# Antibody mutations against a DUF1344 domain

The site on this DUF1344 domain-containing protein from Rhodospirillales posed a problem of shallow, mixed chemistry. Its strands were rich in threonine, alanine and glycine, which offer little to grip, and were interspersed with charged groups that are costly to bury without a partner. All structures and binding effects described here were computed, not measured.

Target: MKKLITALSVFAFLGFAGAAHAAEASGRIAMADPGTSTLTLEDGTTFEVVEGVPLDGLAPGTEVTVSYEEQDGKNVATSIAPAQ

Starting antibody Fv: VH: DVQLQESGPSLVKPSQTLSLTCSVTGDSISTKAWSWIRKFPGNRLEYMGYVLQRDYTNYNPSLKSRISITRDTSKNQYYLDLNSVTTEDTATYYCANFSLEYWGQGTLVTVSA VL: DIVLTQSPATLSVTPGNSVSLSCRASQSVSDVLHWYQQKSHESPRLLIKYADELLSGIPSRFSGSGSGTDFTLSINSVETEDFGMYFCQQWYKTPFTFGGGTKLEIK

Binder residues are marked HC (heavy chain) or LC (light chain), and unmarked residues belong to the target. Numbering is sequential along each chain.

## HC L52N

Putting HC L52N into the starting binder made predicted affinity fall sharply. HC Leu52, in CDR-H2, had rested against Thr38 and Thr46, whereas asparagine only grazed Thr46. The amide may have paid for burial without finding a hydrogen-bond partner. The start remained the running best.

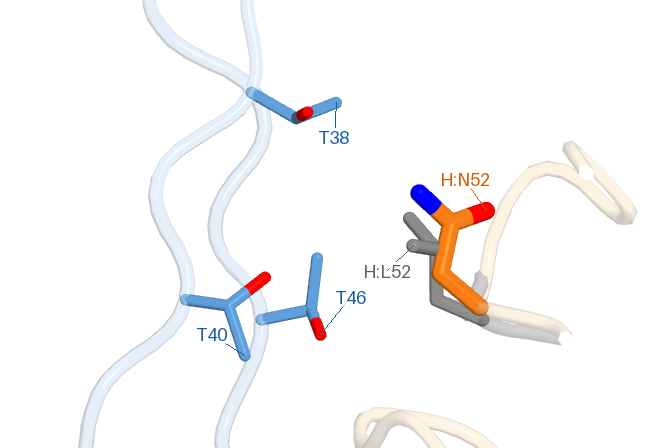
HC L52N near Thr38, Thr40 and Thr46, with the old side chain gray, the new one orange and target residues blue. In every panel, a dashed line is a polar contact in that particular model; only those that persist from model to model count as bonds in the text.

## HC S30L/T31N/R54G

Against the running best, HC S30L/T31N/R54G likely tied on predicted binding. HC Asn31 kept the backbone hydrogen bond to Thr46 and added a bond to the Gly73 backbone, while HC Leu30 only brushed Gly73. HC Gly54 gave up arginine's salt bridge to Glu48. Gains and losses may have cancelled, and the candidate was set aside.

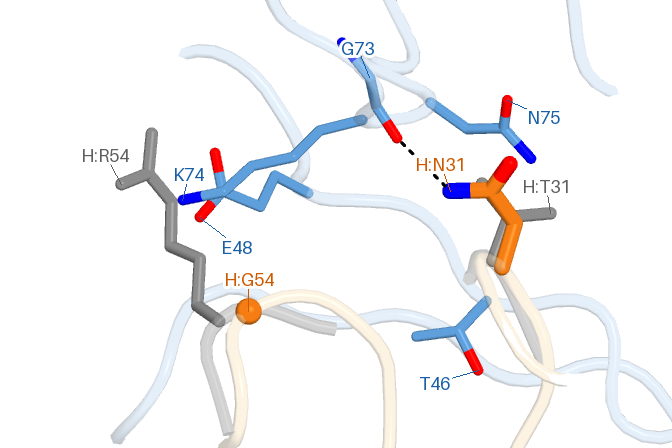
HC T31N and HC R54G with Thr46, Glu48, Gly73, Lys74 and Asn75.

## HC S30L/R54G/E101I

Of the running best and the HC S30L/R54G/E101I candidate, the better predicted binder was the candidate. HC Leu30 lay against Gly73 as serine had, the Glu48 salt bridge again disappeared, and HC position 101 in CDR-H3 had no stable contact before or after. The contacts did not explain the gain, and no mutation could be credited alone. All three were carried forward.

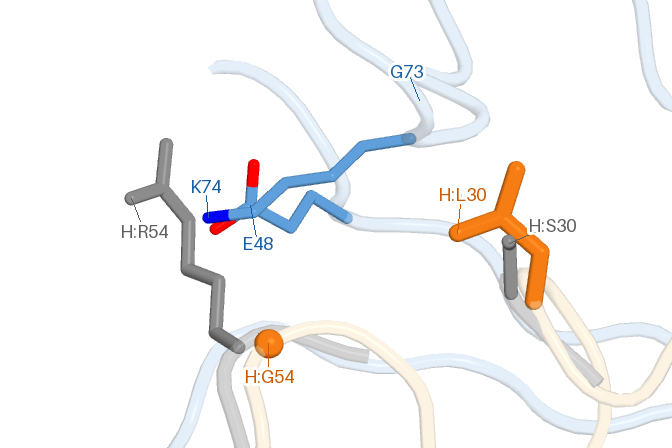
HC R54G and HC S30L with Glu48, Gly73 and Lys74.

## HC T31Q/L52P and LC Y50S

HC T31Q/L52P with LC Y50S seemed strongly unfavorable to modeled binding. HC Gln31 added hydrogen bonds to Glu70 and Gly73, and HC Pro52 still met Thr46. LC Tyr50, however, had covered Arg28, Glu42, Pro60 and Gly61, while serine offered only a hydrogen bond to Arg28. Losing the ring plausibly hurt, though proline could also have strained CDR-H2.

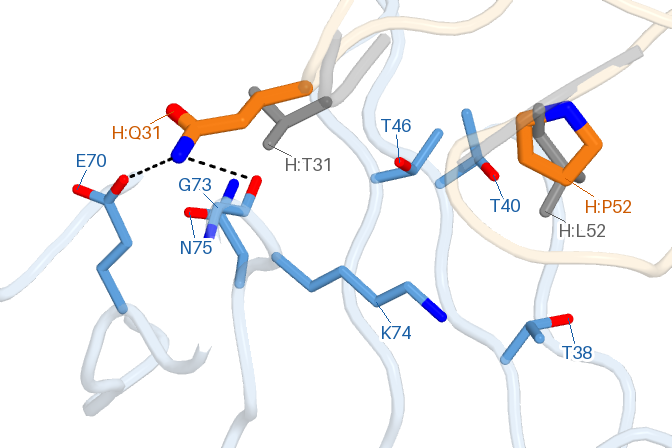
HC T31Q and HC L52P with Thr38, Thr46, Glu70, Gly73 and neighboring residues.

## HC L52V

The modeled complex suggested that HC L52V loosened binding relative to the running best. Valine touched Thr46 as leucine had, but LC Tyr50 and LC Trp91 lost hydrogen bonds to the target backbone. Branching close to the main chain may have shifted the fit.

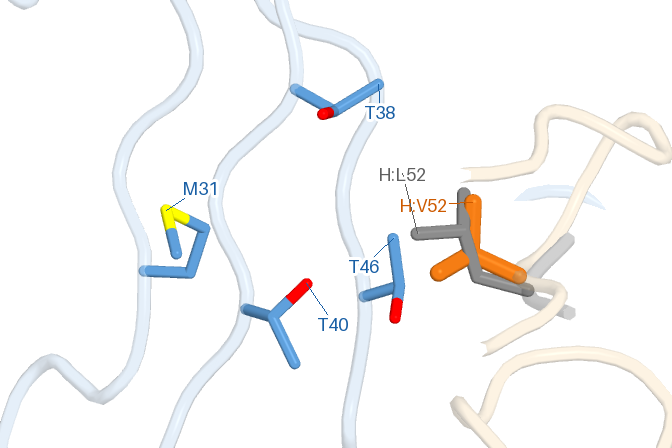
HC L52V with Met31, Thr38, Thr40 and Thr46.

## HC T31N

The HC T31N candidate was predicted to perform on par with the running best and was not kept. Asparagine traded threonine's contact with Lys74 for a hydrogen bond to the Gly73 backbone. The bond to Thr46 survived, as expected for one made between main chains.

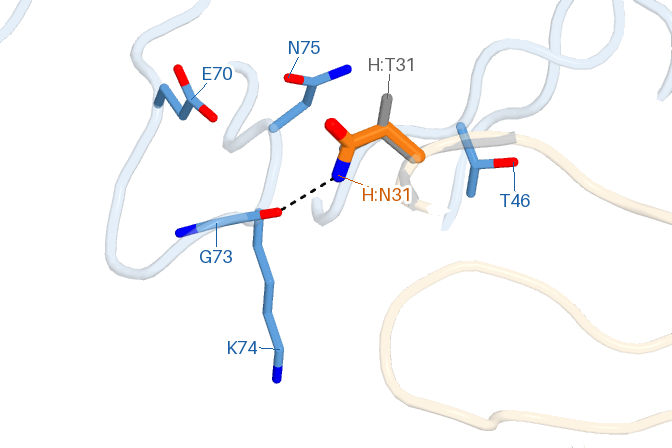
HC T31N with Thr46, Glu70, Gly73, Lys74 and Asn75.

## LC D52S

With LC D52S in the binder, predicted affinity held. Neither residue at this CDR-L2 position contacted the target consistently, so the charge apparently mattered little. The running best stood.

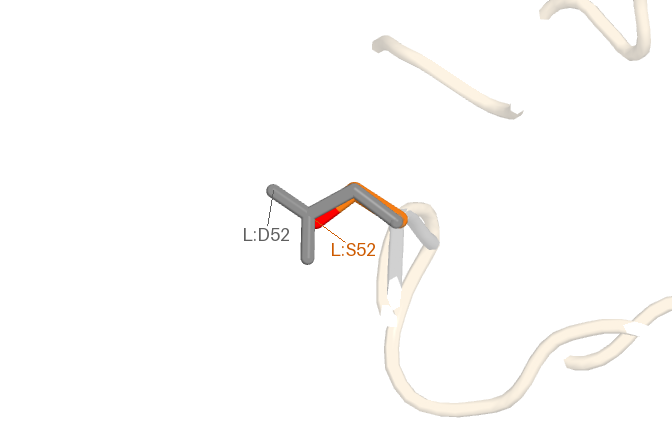
LC D52S, with no target residue near enough to be drawn.

## HC Y50W and LC Y50F/E53P

Against the running best, HC Y50W with LC Y50F/E53P likely lost heavily on predicted binding. HC Trp50 met Met31 as tyrosine had. LC Phe50 stayed against Arg28 and Glu42 but, lacking a hydroxyl, lost the hydrogen bonds to Glu42 and the Gly61 backbone. LC Pro53 abolished a salt bridge to Arg28. These polar losses offered a plausible cause, though none was isolated.

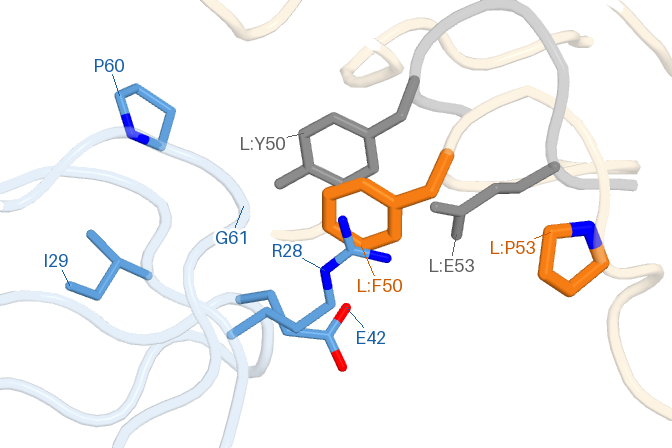
LC Y50F and LC E53P with Arg28, Ile29, Glu42, Pro60 and Gly61.

## HC K32S/F98K/S99G

Between the running best and HC K32S/F98K/S99G, the predictions favored the running best by a wide margin. HC Lys32 had lain along Gly44 and Thr45, HC Phe98 had covered Ala30, Met31 and Thr40, and HC Ser99 had hydrogen-bonded to the Glu42 backbone. The candidate could not be placed reliably, so its contacts were unknown. A charge may have suited that largely nonpolar patch poorly.

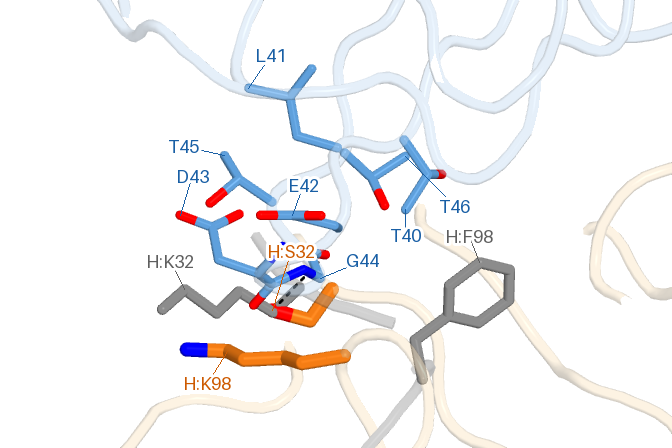
HC F98K and HC K32S beside the target stretch from Thr40 to Thr46.

## LC T94P

LC T94P seemed inconsequential for computed binding and was not adopted. Neither side chain at this CDR-L3 position held a lasting contact, and nearby LC Trp91 lost its hydrogen bond to the Ala30 backbone at no evident cost.

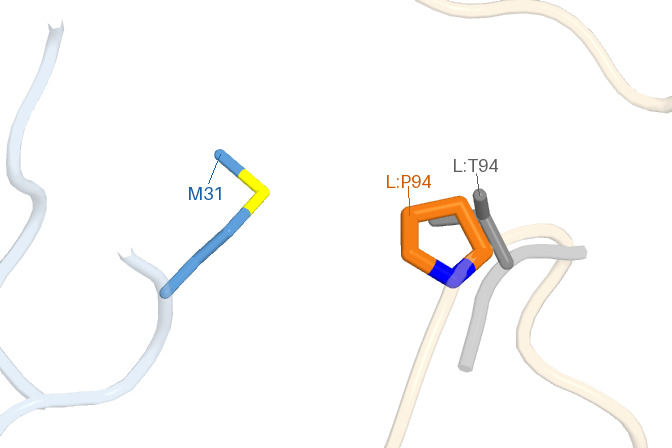
LC T94P near Met31.

## HC K32Q

The model suggested that HC K32Q weakened binding. Lysine had spanned Gly44 and Thr45, while glutamine reached only Gly44. The longer chain, or its positive charge near acidic Asp43, may have helped, although no salt bridge was seen.

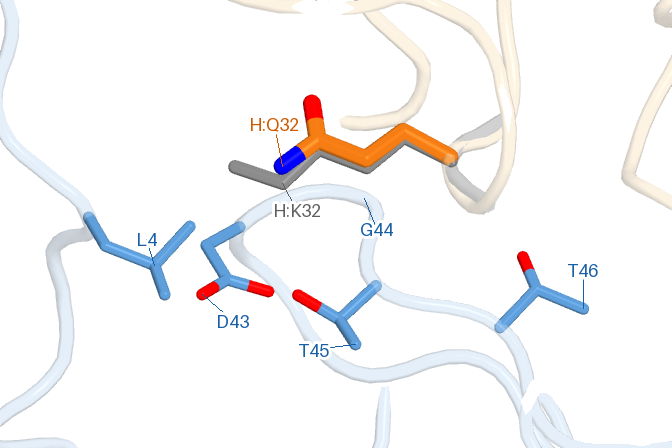
HC K32Q with Asp43, Gly44, Thr45 and Thr46.

## HC L52E

The HC L52E candidate performed about as well as the running best in prediction and was not kept. Glutamate leaned on Thr46 just as leucine had, which argued against a strict need for a hydrophobic residue here.

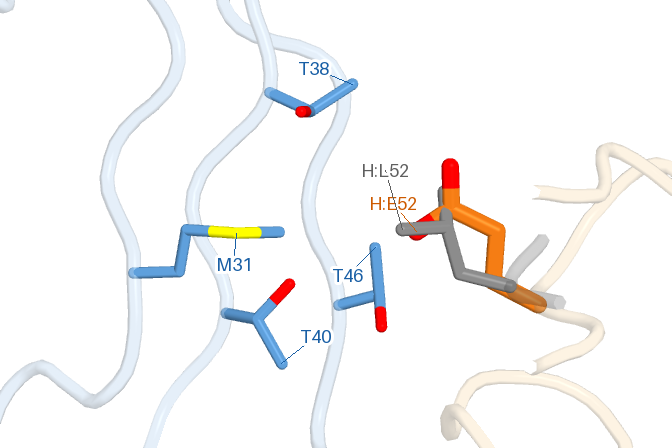
HC L52E with Met31, Thr38, Thr40 and Thr46.

## LC W91K

Putting LC W91K into the binder raised predicted affinity. Tryptophan had hydrogen-bonded to the Ala30 backbone, whereas lysine only skimmed Ala30 and Pro60. Meanwhile HC Leu52 regained Thr38 and HC Phe98 regained Gly44. Less bulk, or a positive charge near Glu42, may have improved the fit. This candidate became the running best.

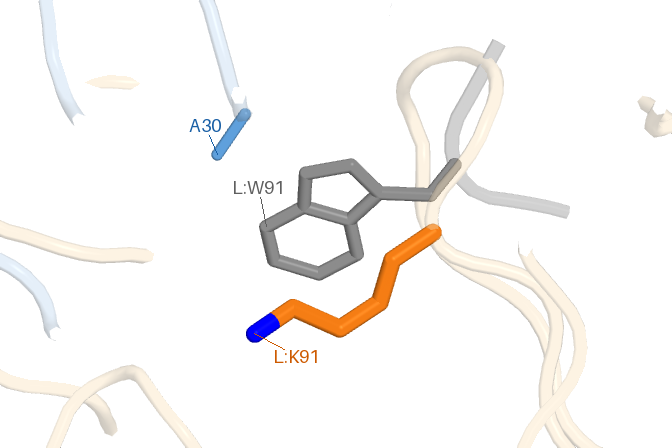
LC W91K near Ala30.

## LC K91E

Against the new running best, LC K91E likely lost on predicted binding. Glutamate made the same faint contacts with Ala30 and Pro60, but the salt bridge from LC Asp31 to Arg28 vanished. Since both residues were slimmer than tryptophan, the result pointed to charge, perhaps repulsion from Glu42.

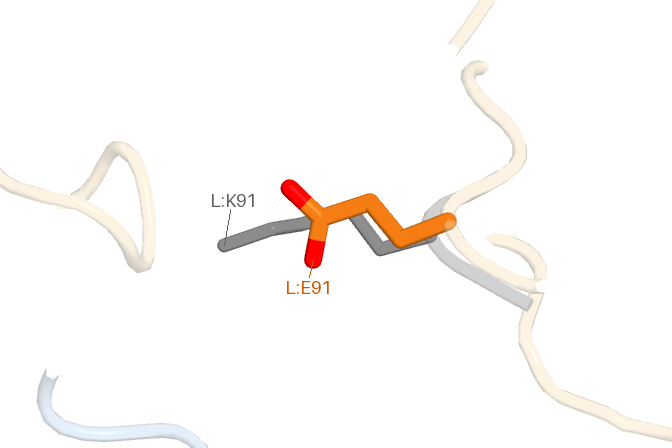
LC K91E, with no target residue near enough to be drawn.

## HC A33Y

Of the running best and the HC A33Y candidate, the running best was by far the better predicted binder. HC Ala33 had formed a main-chain hydrogen bond with Gly44, and with tyrosine no dependable binding geometry emerged. So close an approach probably left no room for a ring.

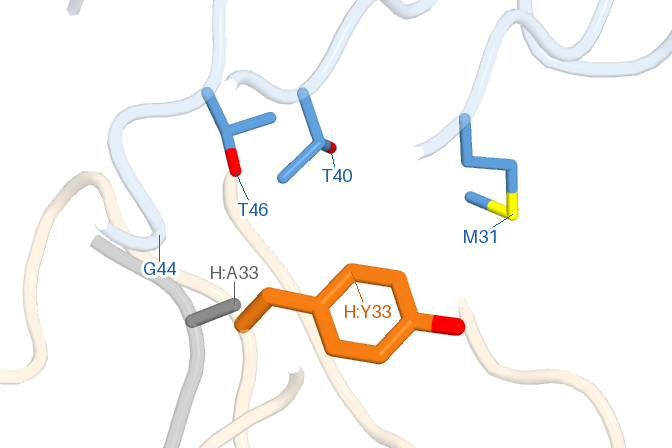
HC A33Y with Met31, Thr40, Gly44 and Thr46.

## HC S99R and LC V32L/K91L

HC S99R with LC V32L/K91L appeared highly unfavorable to modeled binding. HC Arg99 replaced a glancing contact with a salt bridge to Glu42, and LC Leu32 pressed on Pro60 more than valine had. LC Leu91 lost touch with the target, and both the LC Asp31 bridge to Arg28 and the LC Tyr92 contact with Pro60 disappeared. The new contacts apparently did not compensate, though no single mutation could be blamed.

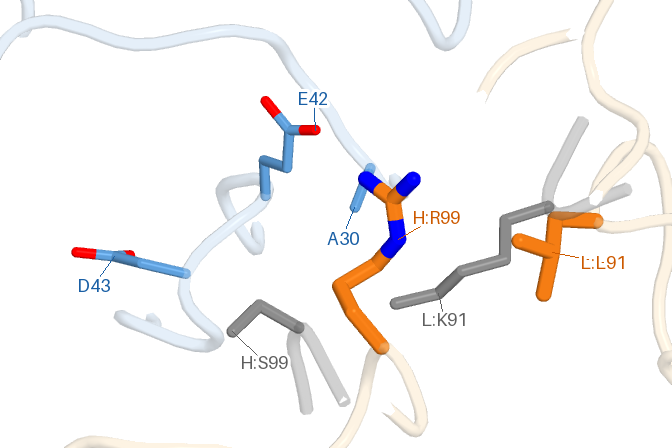
HC S99R and LC K91L with Ala30, Glu42 and Asp43.

## HC L52A

The modeled complex suggested that HC L52A tightened binding, and the mutation was kept. Alanine gave up Thr38 but retained Thr46, while HC Ala33 settled against Gly44, HC Gln53 met Thr46 and HC Tyr56 gained a hydrogen bond to Asp33. A small side chain may have let its neighbors approach, although size alone could not explain why asparagine and valine fared worse than leucine while glutamate tied.

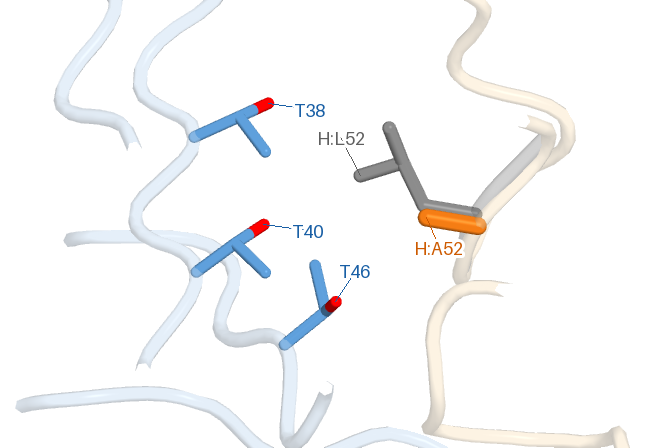
HC L52A with Thr38, Thr40 and Thr46.

## What the predictions favored

The best design carried HC S30L/L52A/R54G/E101I and LC W91K. It was predicted to bind far better than the start, with a confidently modeled interface.

Final Fv: VH: DVQLQESGPSLVKPSQTLSLTCSVTGDSILTKAWSWIRKFPGNRLEYMGYVAQGDYTNYNPSLKSRISITRDTSKNQYYLDLNSVTTEDTATYYCANFSLIYWGQGTLVTVSA VL: DIVLTQSPATLSVTPGNSVSLSCRASQSVSDVLHWYQQKSHESPRLLIKYADELLSGIPSRFSGSGSGTDFTLSINSVETEDFGMYFCQQKYKTPFTFGGGTKLEIK

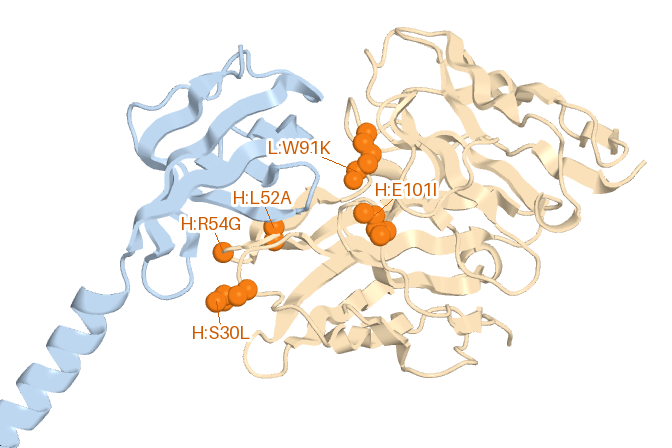
The final complex, with the target pale blue, the binder pale orange and side chains that differ from the start as orange spheres.

On the heavy-chain side, the predictions favored a close fit to the strand, with HC Thr31 and HC Ala33 bonding through their backbones to Thr46 and Gly44. Alanine suited HC positions 33 and 52, and lysine beat glutamine at HC 32. HC Phe98 covered Ala30, Thr40, Glu42 and Gly44, while HC Gln53 and HC Tyr56 supplied hydrogen bonds to the Asn75 backbone and to Asp33.

On the light-chain side, they favored complementary charges. LC Asp31 and LC Glu53 paired with Arg28, and LC Lys91 formed a salt bridge with Glu42 in the final model. LC Tyr50 lay across both target residues, and LC Tyr92 covered Pro60.

The predictions argued against a large ring at HC 33, asparagine or valine at HC 52, and an acid at LC 91. Replacing HC Phe98 or LC Tyr50 also looked risky, though both were changed only alongside other mutations.